Interviewer: The target is a DUF7344 domain-containing protein from Halorubrum, possibly a single domain of it: MQVIAGLSEGTVTEVADLRPRGTQPAEVEAELRETHLPRLDAAGYIEWDPETGTISKGPRFGELERELDDGLDGGRR

The starting antibody Fv, numbered sequentially along each chain, is: VH: EVQLVESGGGLVQPGGSLRLSCAASGFRLYFYGIHWVRQAPGKGLEWVAGIIPIDGTIYYADSVKGRFTISADTSKNTAYLQMNSLRAEDTAVYYCARNRVFDTPRIDYWGQGTLVTVSS VL: DIQMTQSPSSLSASVGDRVTITCRASQFVDSYNLAWYQQKPGKAPKLLIYGASTLQSGVPSRFSGSGSGTDFTLTISSLQPEDFATYYCQQSYPSHLTFGQGTKVEIK

Folding the sequences together gives this model.
């Protein structure tokens, strides 16, 4: 699952762009849609529209991106 | 620098309880997954529980479900493992570990471990 | 749950040897969720490889990972004395982690 990298690079705009393998267990897909995406949206890190399946950066996305960047010097600058 | 320091291990009787702490420094644990992984003497690694504080997700291994509770206090940058109804087979070194979440998962930092001995 | 079975359980090799350790999953594992760890006696594990083949920062280039599906391999191209350790594979999905039983590497 490449939520953060996909949003940063512009390669993810819909939930269908995440892990499009066709062999994902139903409980993994349900957890993403029912828990992770809604909670990240509510906290302002992403914008999640369950009706259209679209995902975009939220106003706080930069905080998440900076904290999870594990580059040699401790993150992006 | 990134550090994880476990504490709270010790000797406890079967059926007893113990609370482990994992004090994190050099990063904000709110944005990471925190796992407990244990290793019985002379044995391999066994995952126990995980928490993703930013979205509140919690997972347990079947062997501890109902007996152990993982939690985090983000204001103290500390994760906890409450262990109840302890059994001899819970005897192990317990590691706290940081996991990257939402992208390629990986446990990139581990604590030193704390020993839990469950014995009559 | 997905079981991860490592082969061999232990091995002895000489400095300079090429060492191959395999990890077999009981069902399909996305390569993205496969990692390898090194553990020396008395120490915590250390991340070597993530995403099946991506080398963690600071890990010597003699370590490499490969494989997909149910079969994954860790290779040490030229064994060094400091590589005496136990190695673990680990998968992260669905919703929990599973480690292999470990492979102990002893240097002759």

Designer: Every structure here is computed, and whether a swap strengthens, weakens or preserves binding is likewise a prediction, not a measurement.

Interviewer: The first candidate swaps heavy-chain tyrosine 30 to isoleucine, glycine 56 to glutamate and threonine 57 to histidine, plus light-chain tyrosine 32 to isoleucine. What do the originals touch?

Designer: Tyr30 and Gly56 graze target Tyr45 and Arg39, Thr57 rests on His36, and Tyr32 meets Met1 and Gln2. The predicted effect is strongly negative. No reliable pose emerges, so the cause stays unclear.

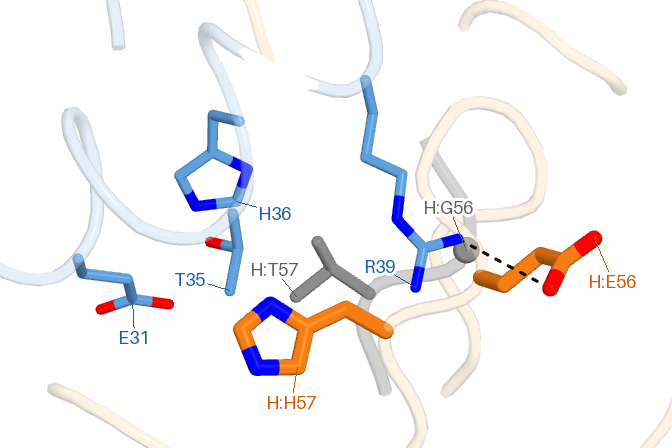
Heavy-chain threonine 57 to histidine and glycine 56 to glutamate near target His36 and Arg39, with old side chains gray, new ones orange and target residues blue. Only one of the repeated predictions is pictured each time, with dashes for its possible hydrogen bonds; the description keeps to bonds found in a majority of the models.

Interviewer: What about heavy-chain tyrosine 30 to phenylalanine and aspartate 55 to glutamine, with light-chain aspartate 30 to isoleucine and asparagine 33 to glutamate?

Designer: Asp55 hydrogen-bonds to target His36 and Arg39, and Asp30 forms a salt bridge with Arg21; the others contribute little contact. The calculation heavily disfavors this candidate. Its placement is uncertain, though isoleucine certainly cannot keep that salt bridge.

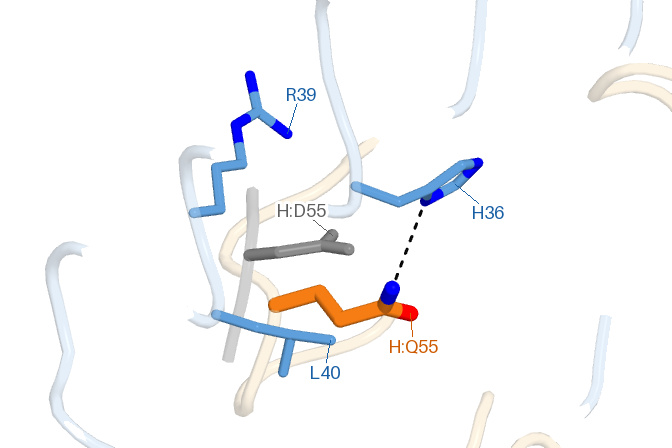
Heavy-chain aspartate 55 to glutamine beside target His36, Arg39 and Leu40.

Interviewer: And heavy-chain aspartate 55 to leucine and valine 101 to isoleucine, with light-chain serine 95 to tyrosine?

Designer: Asp55 has those hydrogen bonds, while Val101 and Ser95 only brush target Leu68 and Glu31. This set is predicted to boost binding and becomes the baseline. In a shifted pose, Leu55 nestles against target Met1, His36 and Leu40, Ile101 bonds backbone to backbone with Met1, and Tyr95 covers His36. Burying more nonpolar surface plausibly helps, though the swaps share the credit.

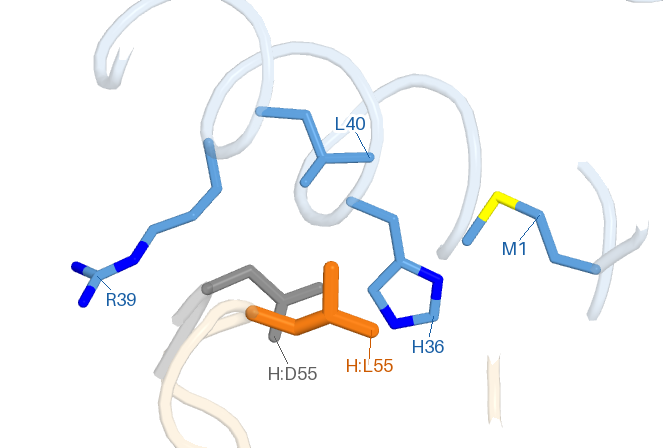
Heavy-chain aspartate 55 to leucine among target Met1, His36, Arg39 and Leu40.

Interviewer: How do heavy-chain proline 53 to glycine, leucine 55 to phenylalanine and threonine 57 to methionine fare?

Designer: Leu55 occupies that patch, with Pro53 skimming target Arg39 and Thr57 skimming His36. The predicted effect is negative. Phe55 adds target Arg39 and Met57 lies against His36, but light-chain Asp30 loses its salt bridge. Glycine may also loosen the loop.

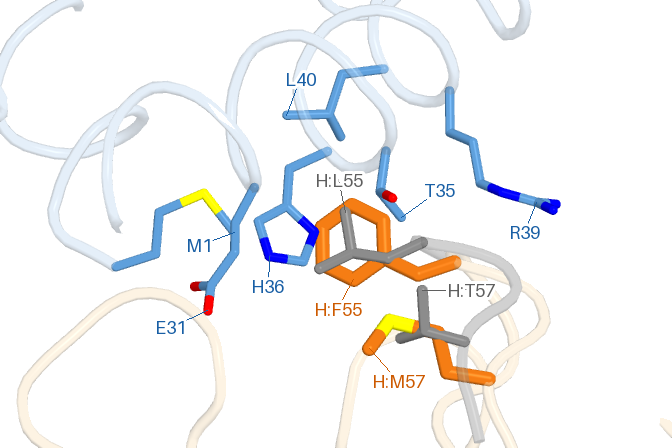
Heavy-chain leucine 55 to phenylalanine and threonine 57 to methionine near target His36, Arg39 and Leu40.

Interviewer: Take heavy-chain arginine 100 to alanine with light-chain proline 94 to phenylalanine.

Designer: Arg100 hydrogen-bonds to the backbone of target Leu68, and Pro94 touches Val28. The calculation favors the pair, so both enter the baseline. Ala100 makes no lasting contact, but Phe94 spans target Val28 and Glu31, and the pose shifts to put heavy-chain Ile101 against Ile4 and Glu67. The extra packing probably outweighs the lost bond.

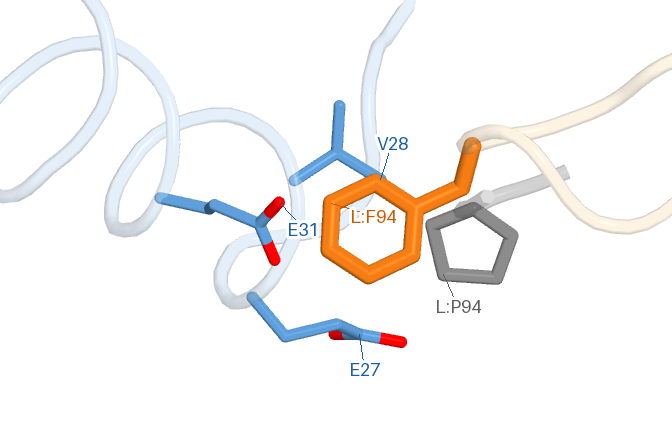
Light-chain proline 94 to phenylalanine by target Glu27, Val28 and Glu31.

Interviewer: Suppose heavy-chain tyrosine 32 goes to tryptophan and tyrosine 109 to valine, and light-chain tyrosine 95 to asparagine?

Designer: Tyr32 bonds to the backbone of target Glu67, Tyr109 is off the interface, and Tyr95 covers His36. These swaps are predicted to be harmful. Trp32 reaches target Leu68, Gly71 and Leu72, but Asn95 loses touch, suggesting that the ring at 95 is useful.

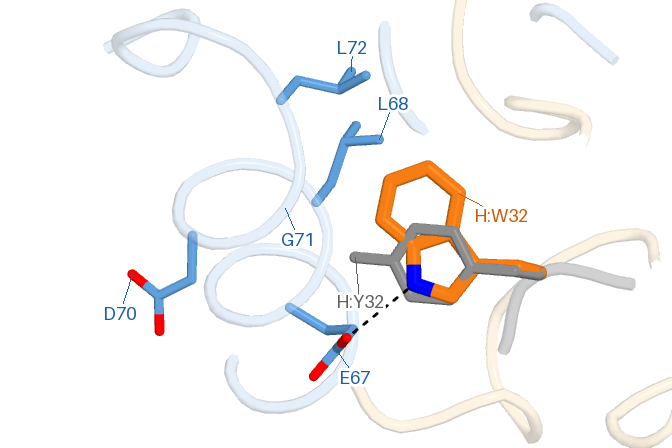
Heavy-chain tyrosine 32 to tryptophan near target Glu67, Leu68, Gly71 and Leu72.

Interviewer: What of heavy-chain arginine 98 to histidine, isoleucine 101 to leucine and aspartate 103 to leucine, with light-chain phenylalanine 94 to glutamate?

Designer: Arg98 has no regular partner. Ile101 touches target Ile4, Glu67 and Leu68, Asp103 bonds to the backbone of Val3 and Ile4, and Phe94 spans Val28 and Glu31. Binding is predicted to diminish sharply, with no dependable pose. Leucine cannot make aspartate's side-chain bonds, and glutamate might be repelled by target Glu31.

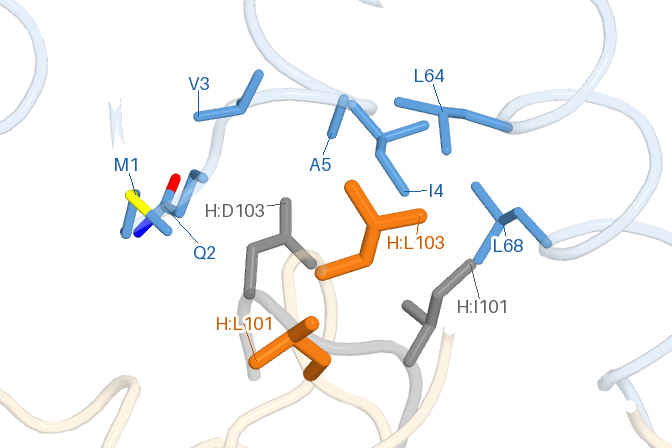
Heavy-chain aspartate 103 to leucine and isoleucine 101 to leucine, overlaid on the earlier pose near target Val3, Ile4 and Leu68.

Interviewer: Consider heavy-chain tyrosine 32 to lysine, leucine 55 to serine and glycine 56 to aspartate, plus light-chain tyrosine 93 to valine.

Designer: Tyr32 holds target Glu67, Leu55 sits on Met1, His36 and Leu40, Gly56 grazes Arg39, and Tyr93 lies on Pro25 and Val28. The predicted effect is very negative. Ser55 bonds to target His36 and Asp56 pairs with Arg39, while Lys32 and Val93 largely disengage. The polar gains apparently cannot replace the lost packing.

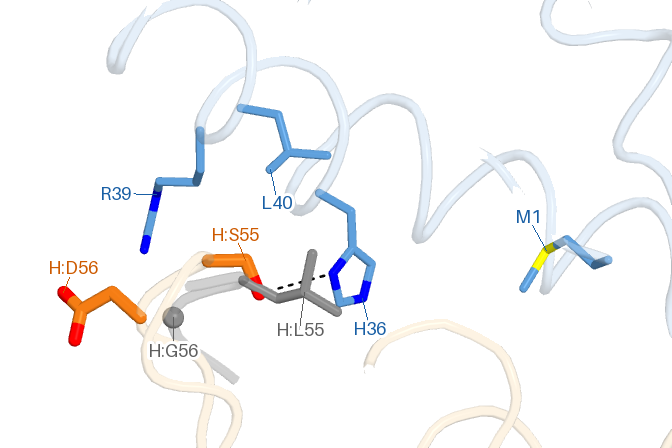
Heavy-chain leucine 55 to serine and glycine 56 to aspartate by target His36, Arg39 and Leu40.

Interviewer: And heavy-chain glycine 56 to glutamate with aspartate 103 to serine?

Designer: Gly56 is just within reach of target Arg39, and Asp103 grips the target's N-terminal backbone. This pair is strongly disfavored by the calculation. Glu56 forms a salt bridge with Arg39, but Ser103 hardly engages. The pose moves and heavy-chain Tyr32 and Tyr59 each lose a hydrogen bond, which may explain the drop.

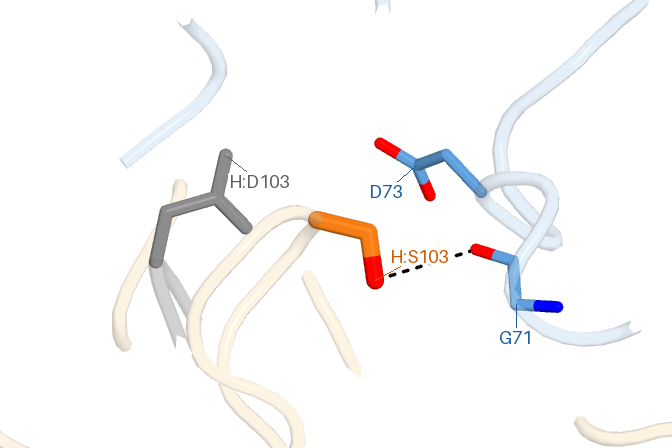
Heavy-chain aspartate 103 to serine near target Gly71 and Asp73, with the old binder overlaid on the new pose.

Interviewer: How about heavy-chain tyrosine 59 to leucine and isoleucine 101 to serine, with light-chain phenylalanine 28 to tyrosine?

Designer: Tyr59 hydrogen-bonds to target Glu31 and His36, Ile101 touches Ile4, Glu67 and Leu68, and Phe28 leans on Arg21. The swaps are predicted to diminish binding. Tyr28 keeps its contact, but Ser101 retains only target Leu68 and Leu59 disengages. Losing Tyr59's hydroxyl is one likely cost.

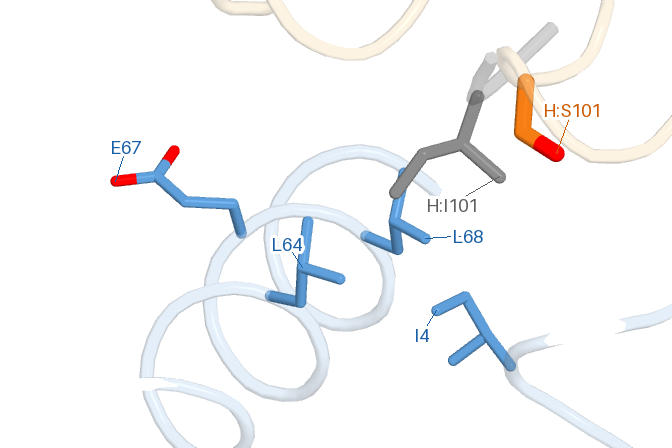
Heavy-chain isoleucine 101 to serine among target Ile4, Leu64, Glu67 and Leu68.

Interviewer: What happens with heavy-chain leucine 55 to valine, plus light-chain aspartate 30 to leucine and phenylalanine 94 to tyrosine?

Designer: Leu55 reaches target Met1, His36 and Leu40, Asp30 pairs with Arg21, and Phe94 covers Val28 and Glu31. The calculation disfavors this combination. Val55 falls short of target Met1, Leu30 trades the salt bridge for contact with Pro20, and Tyr94 lies on Glu27 and Val28. Any of these could contribute.

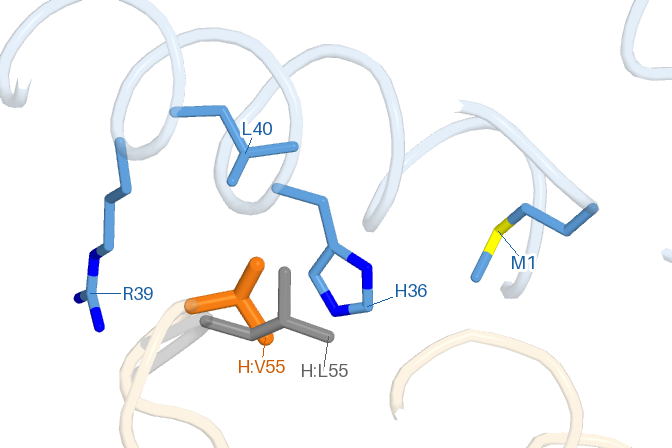
Heavy-chain leucine 55 to valine beside target Met1, His36, Arg39 and Leu40.

Interviewer: And heavy-chain phenylalanine 102 to tyrosine, with light-chain phenylalanine 94 to alanine and tyrosine 95 to threonine?

Designer: Phe102 sits among target Met1, Ile4, Leu40 and Leu64, while the light-chain rings cover Val28, Glu31 and His36. This is predicted to be very harmful. In a shifted pose, Tyr102 leaves target Leu40 and Leu64 and bonds to Ser8, while Ala94 and Thr95 make little or no contact. The hydroxyl may suit that greasy pocket poorly, but two rings vanish too.

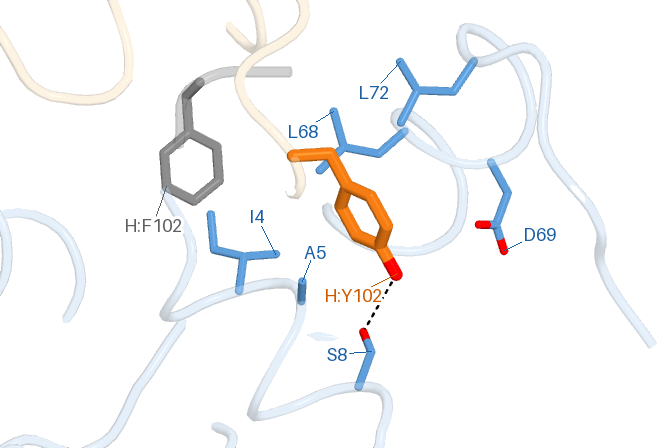
Heavy-chain phenylalanine 102 to tyrosine near target Ile4, Ser8 and Leu68, with the old binder overlaid on the new pose.

Interviewer: What about heavy-chain glycine 56 to glutamate, asparagine 99 to aspartate, isoleucine 101 to valine and aspartate 103 to serine?

Designer: Gly56 grazes target Arg39, Asn99 has no steady partner, Ile101 touches Ile4, Glu67 and Leu68, and Asp103 holds the N-terminal backbone. The predicted effect is positive, making this the baseline. The pose shifts: Glu56 makes a backbone hydrogen bond to target Arg39, Val101 one to Met1, Ser103 meets Leu72, and heavy-chain Phe102 gains Leu68. Glu56 and Ser103 fared badly as a pair, so Asp99, Val101 or both make the difference. Asp99 stays off the target, and the contacts leave the mechanism open.

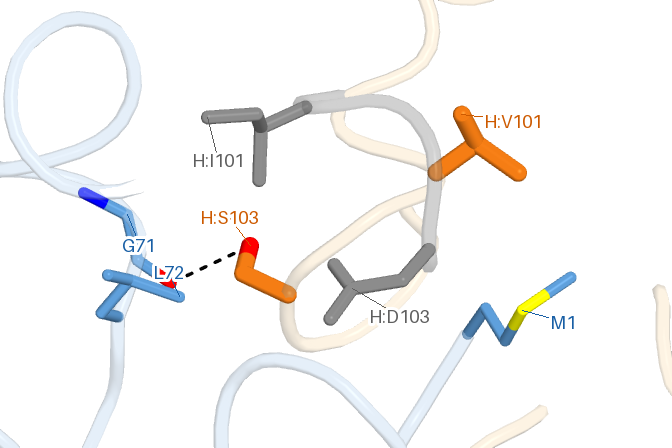
Heavy-chain aspartate 103 to serine and isoleucine 101 to valine near target Met1, Gly71 and Leu72, with the old binder overlaid on the new pose.

Interviewer: Now take heavy-chain leucine 55 to aspartate and serine 103 to aspartate, with light-chain phenylalanine 94 to isoleucine and tyrosine 95 to serine.

Designer: Leu55 rests on target His36 and Leu40, Ser103 on Leu72, Phe94 on Pro25, Glu27 and Val28, and Tyr95 on Glu27 and Glu31. Predicted binding diminishes greatly. Asp55 bonds to target His36, Asp103 keeps Leu72 and Ile94 finds Val28, Glu31 and His36. However, Ser95 detaches and heavy-chain Phe102 loses target Leu64 and Leu68, probably weakening the hydrophobic core.

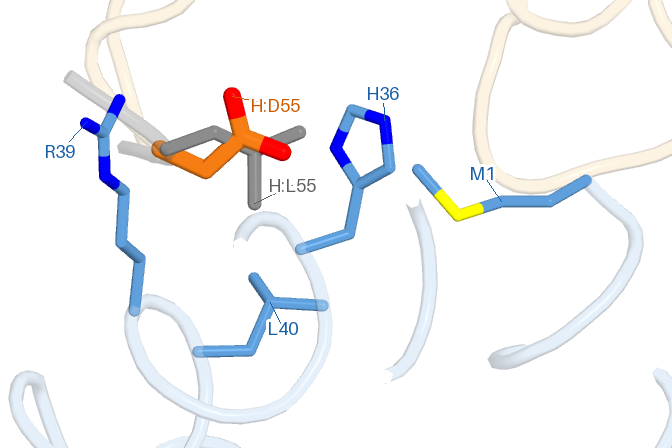
Heavy-chain leucine 55 to aspartate by target His36, Arg39 and Leu40.

Interviewer: And heavy-chain leucine 55 to alanine with serine 103 to histidine?

Designer: Leu55 covers target His36 and Leu40, and Ser103 touches Leu72. The calculation strongly disfavors them and yields no trustworthy pose. Alanine may leave a gap, or histidine may crowd its neighbors.

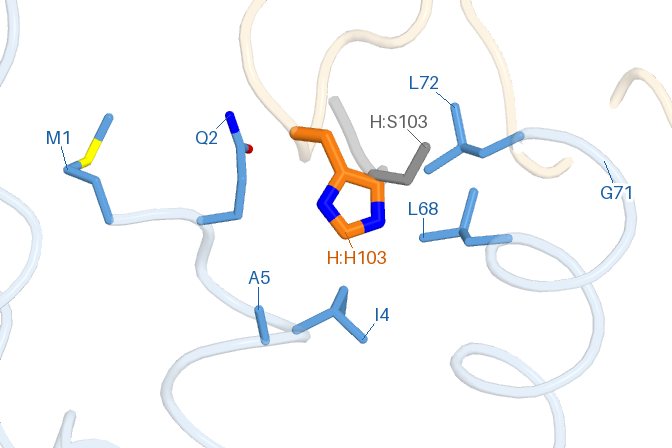
Heavy-chain serine 103 to histidine near target Met1, Ile4, Leu68 and Leu72.

Interviewer: What of light-chain phenylalanine 28 to glutamate and tyrosine 32 to serine?

Designer: Phe28 lies against target Pro20 and Arg21, and Tyr32 against Gln2. The predicted effect is markedly negative. Ser32 hydrogen-bonds to Gln2, but Glu28 finds no partner, and light-chain Tyr93 loses target Pro20 and Gln24. The rings seem to support this edge of the interface.

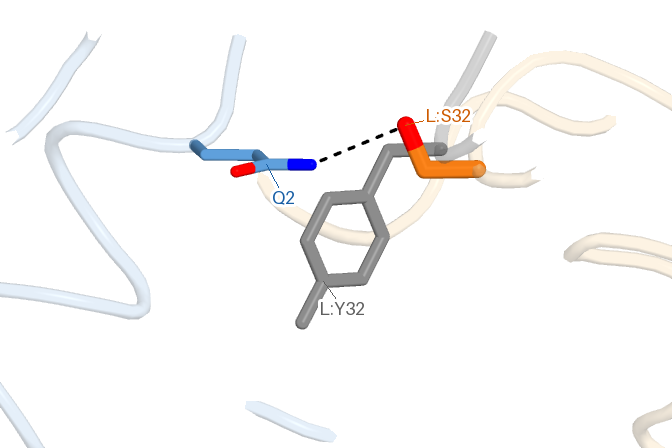
Light-chain tyrosine 32 to serine beside target Gln2.

Interviewer: Which design comes out best overall?

Designer: The current baseline, which has a confidently modelled interface and is predicted to bind far better than the start. It carries heavy-chain Leu55, Glu56, Asp99, Ala100 and Ser103, and light-chain Phe94 and Tyr95: VH: EVQLVESGGGLVQPGGSLRLSCAASGFRLYFYGIHWVRQAPGKGLEWVAGIIPILETIYYADSVKGRFTISADTSKNTAYLQMNSLRAEDTAVYYCARDAVFSTPRIDYWGQGTLVTVSS VL: DIQMTQSPSSLSASVGDRVTITCRASQFVDSYNLAWYQQKPGKAPKLLIYGASTLQSGVPSRFSGSGSGTDFTLTISSLQPEDFATYYCQQSYFYHLTFGQGTKVEIK

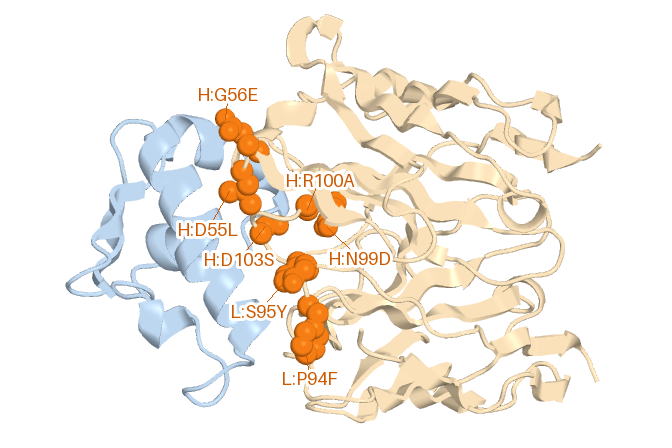
The final complex, target pale blue and binder pale orange, with side chains that differ from the start as orange spheres.

Interviewer: So what does this target want?

Designer: The predictions favor hydrophobic packing edged with hydrogen bonds. On the heavy chain, that means Phe102 among target Met1, Ile4, Leu40, Leu64 and Leu68, leucine at 55 against His36 and Leu40, and Phe31 by Tyr45, with Tyr32 bonding to Glu67 and Tyr59 to Glu31 and His36. Serine at 103 is favored only in the company of Asp99 and Val101.

On the light chain, they favor aromatic rings at 28, 32, 93, 94 and 95, covering target Gln2 and the stretch from Pro20 to Glu31. They disfavor trading these rings or heavy-chain Leu55 for small or charged residues, and a new salt bridge to target Arg39 does not guarantee a gain. Since every candidate combines swaps, each single-position preference remains an inference.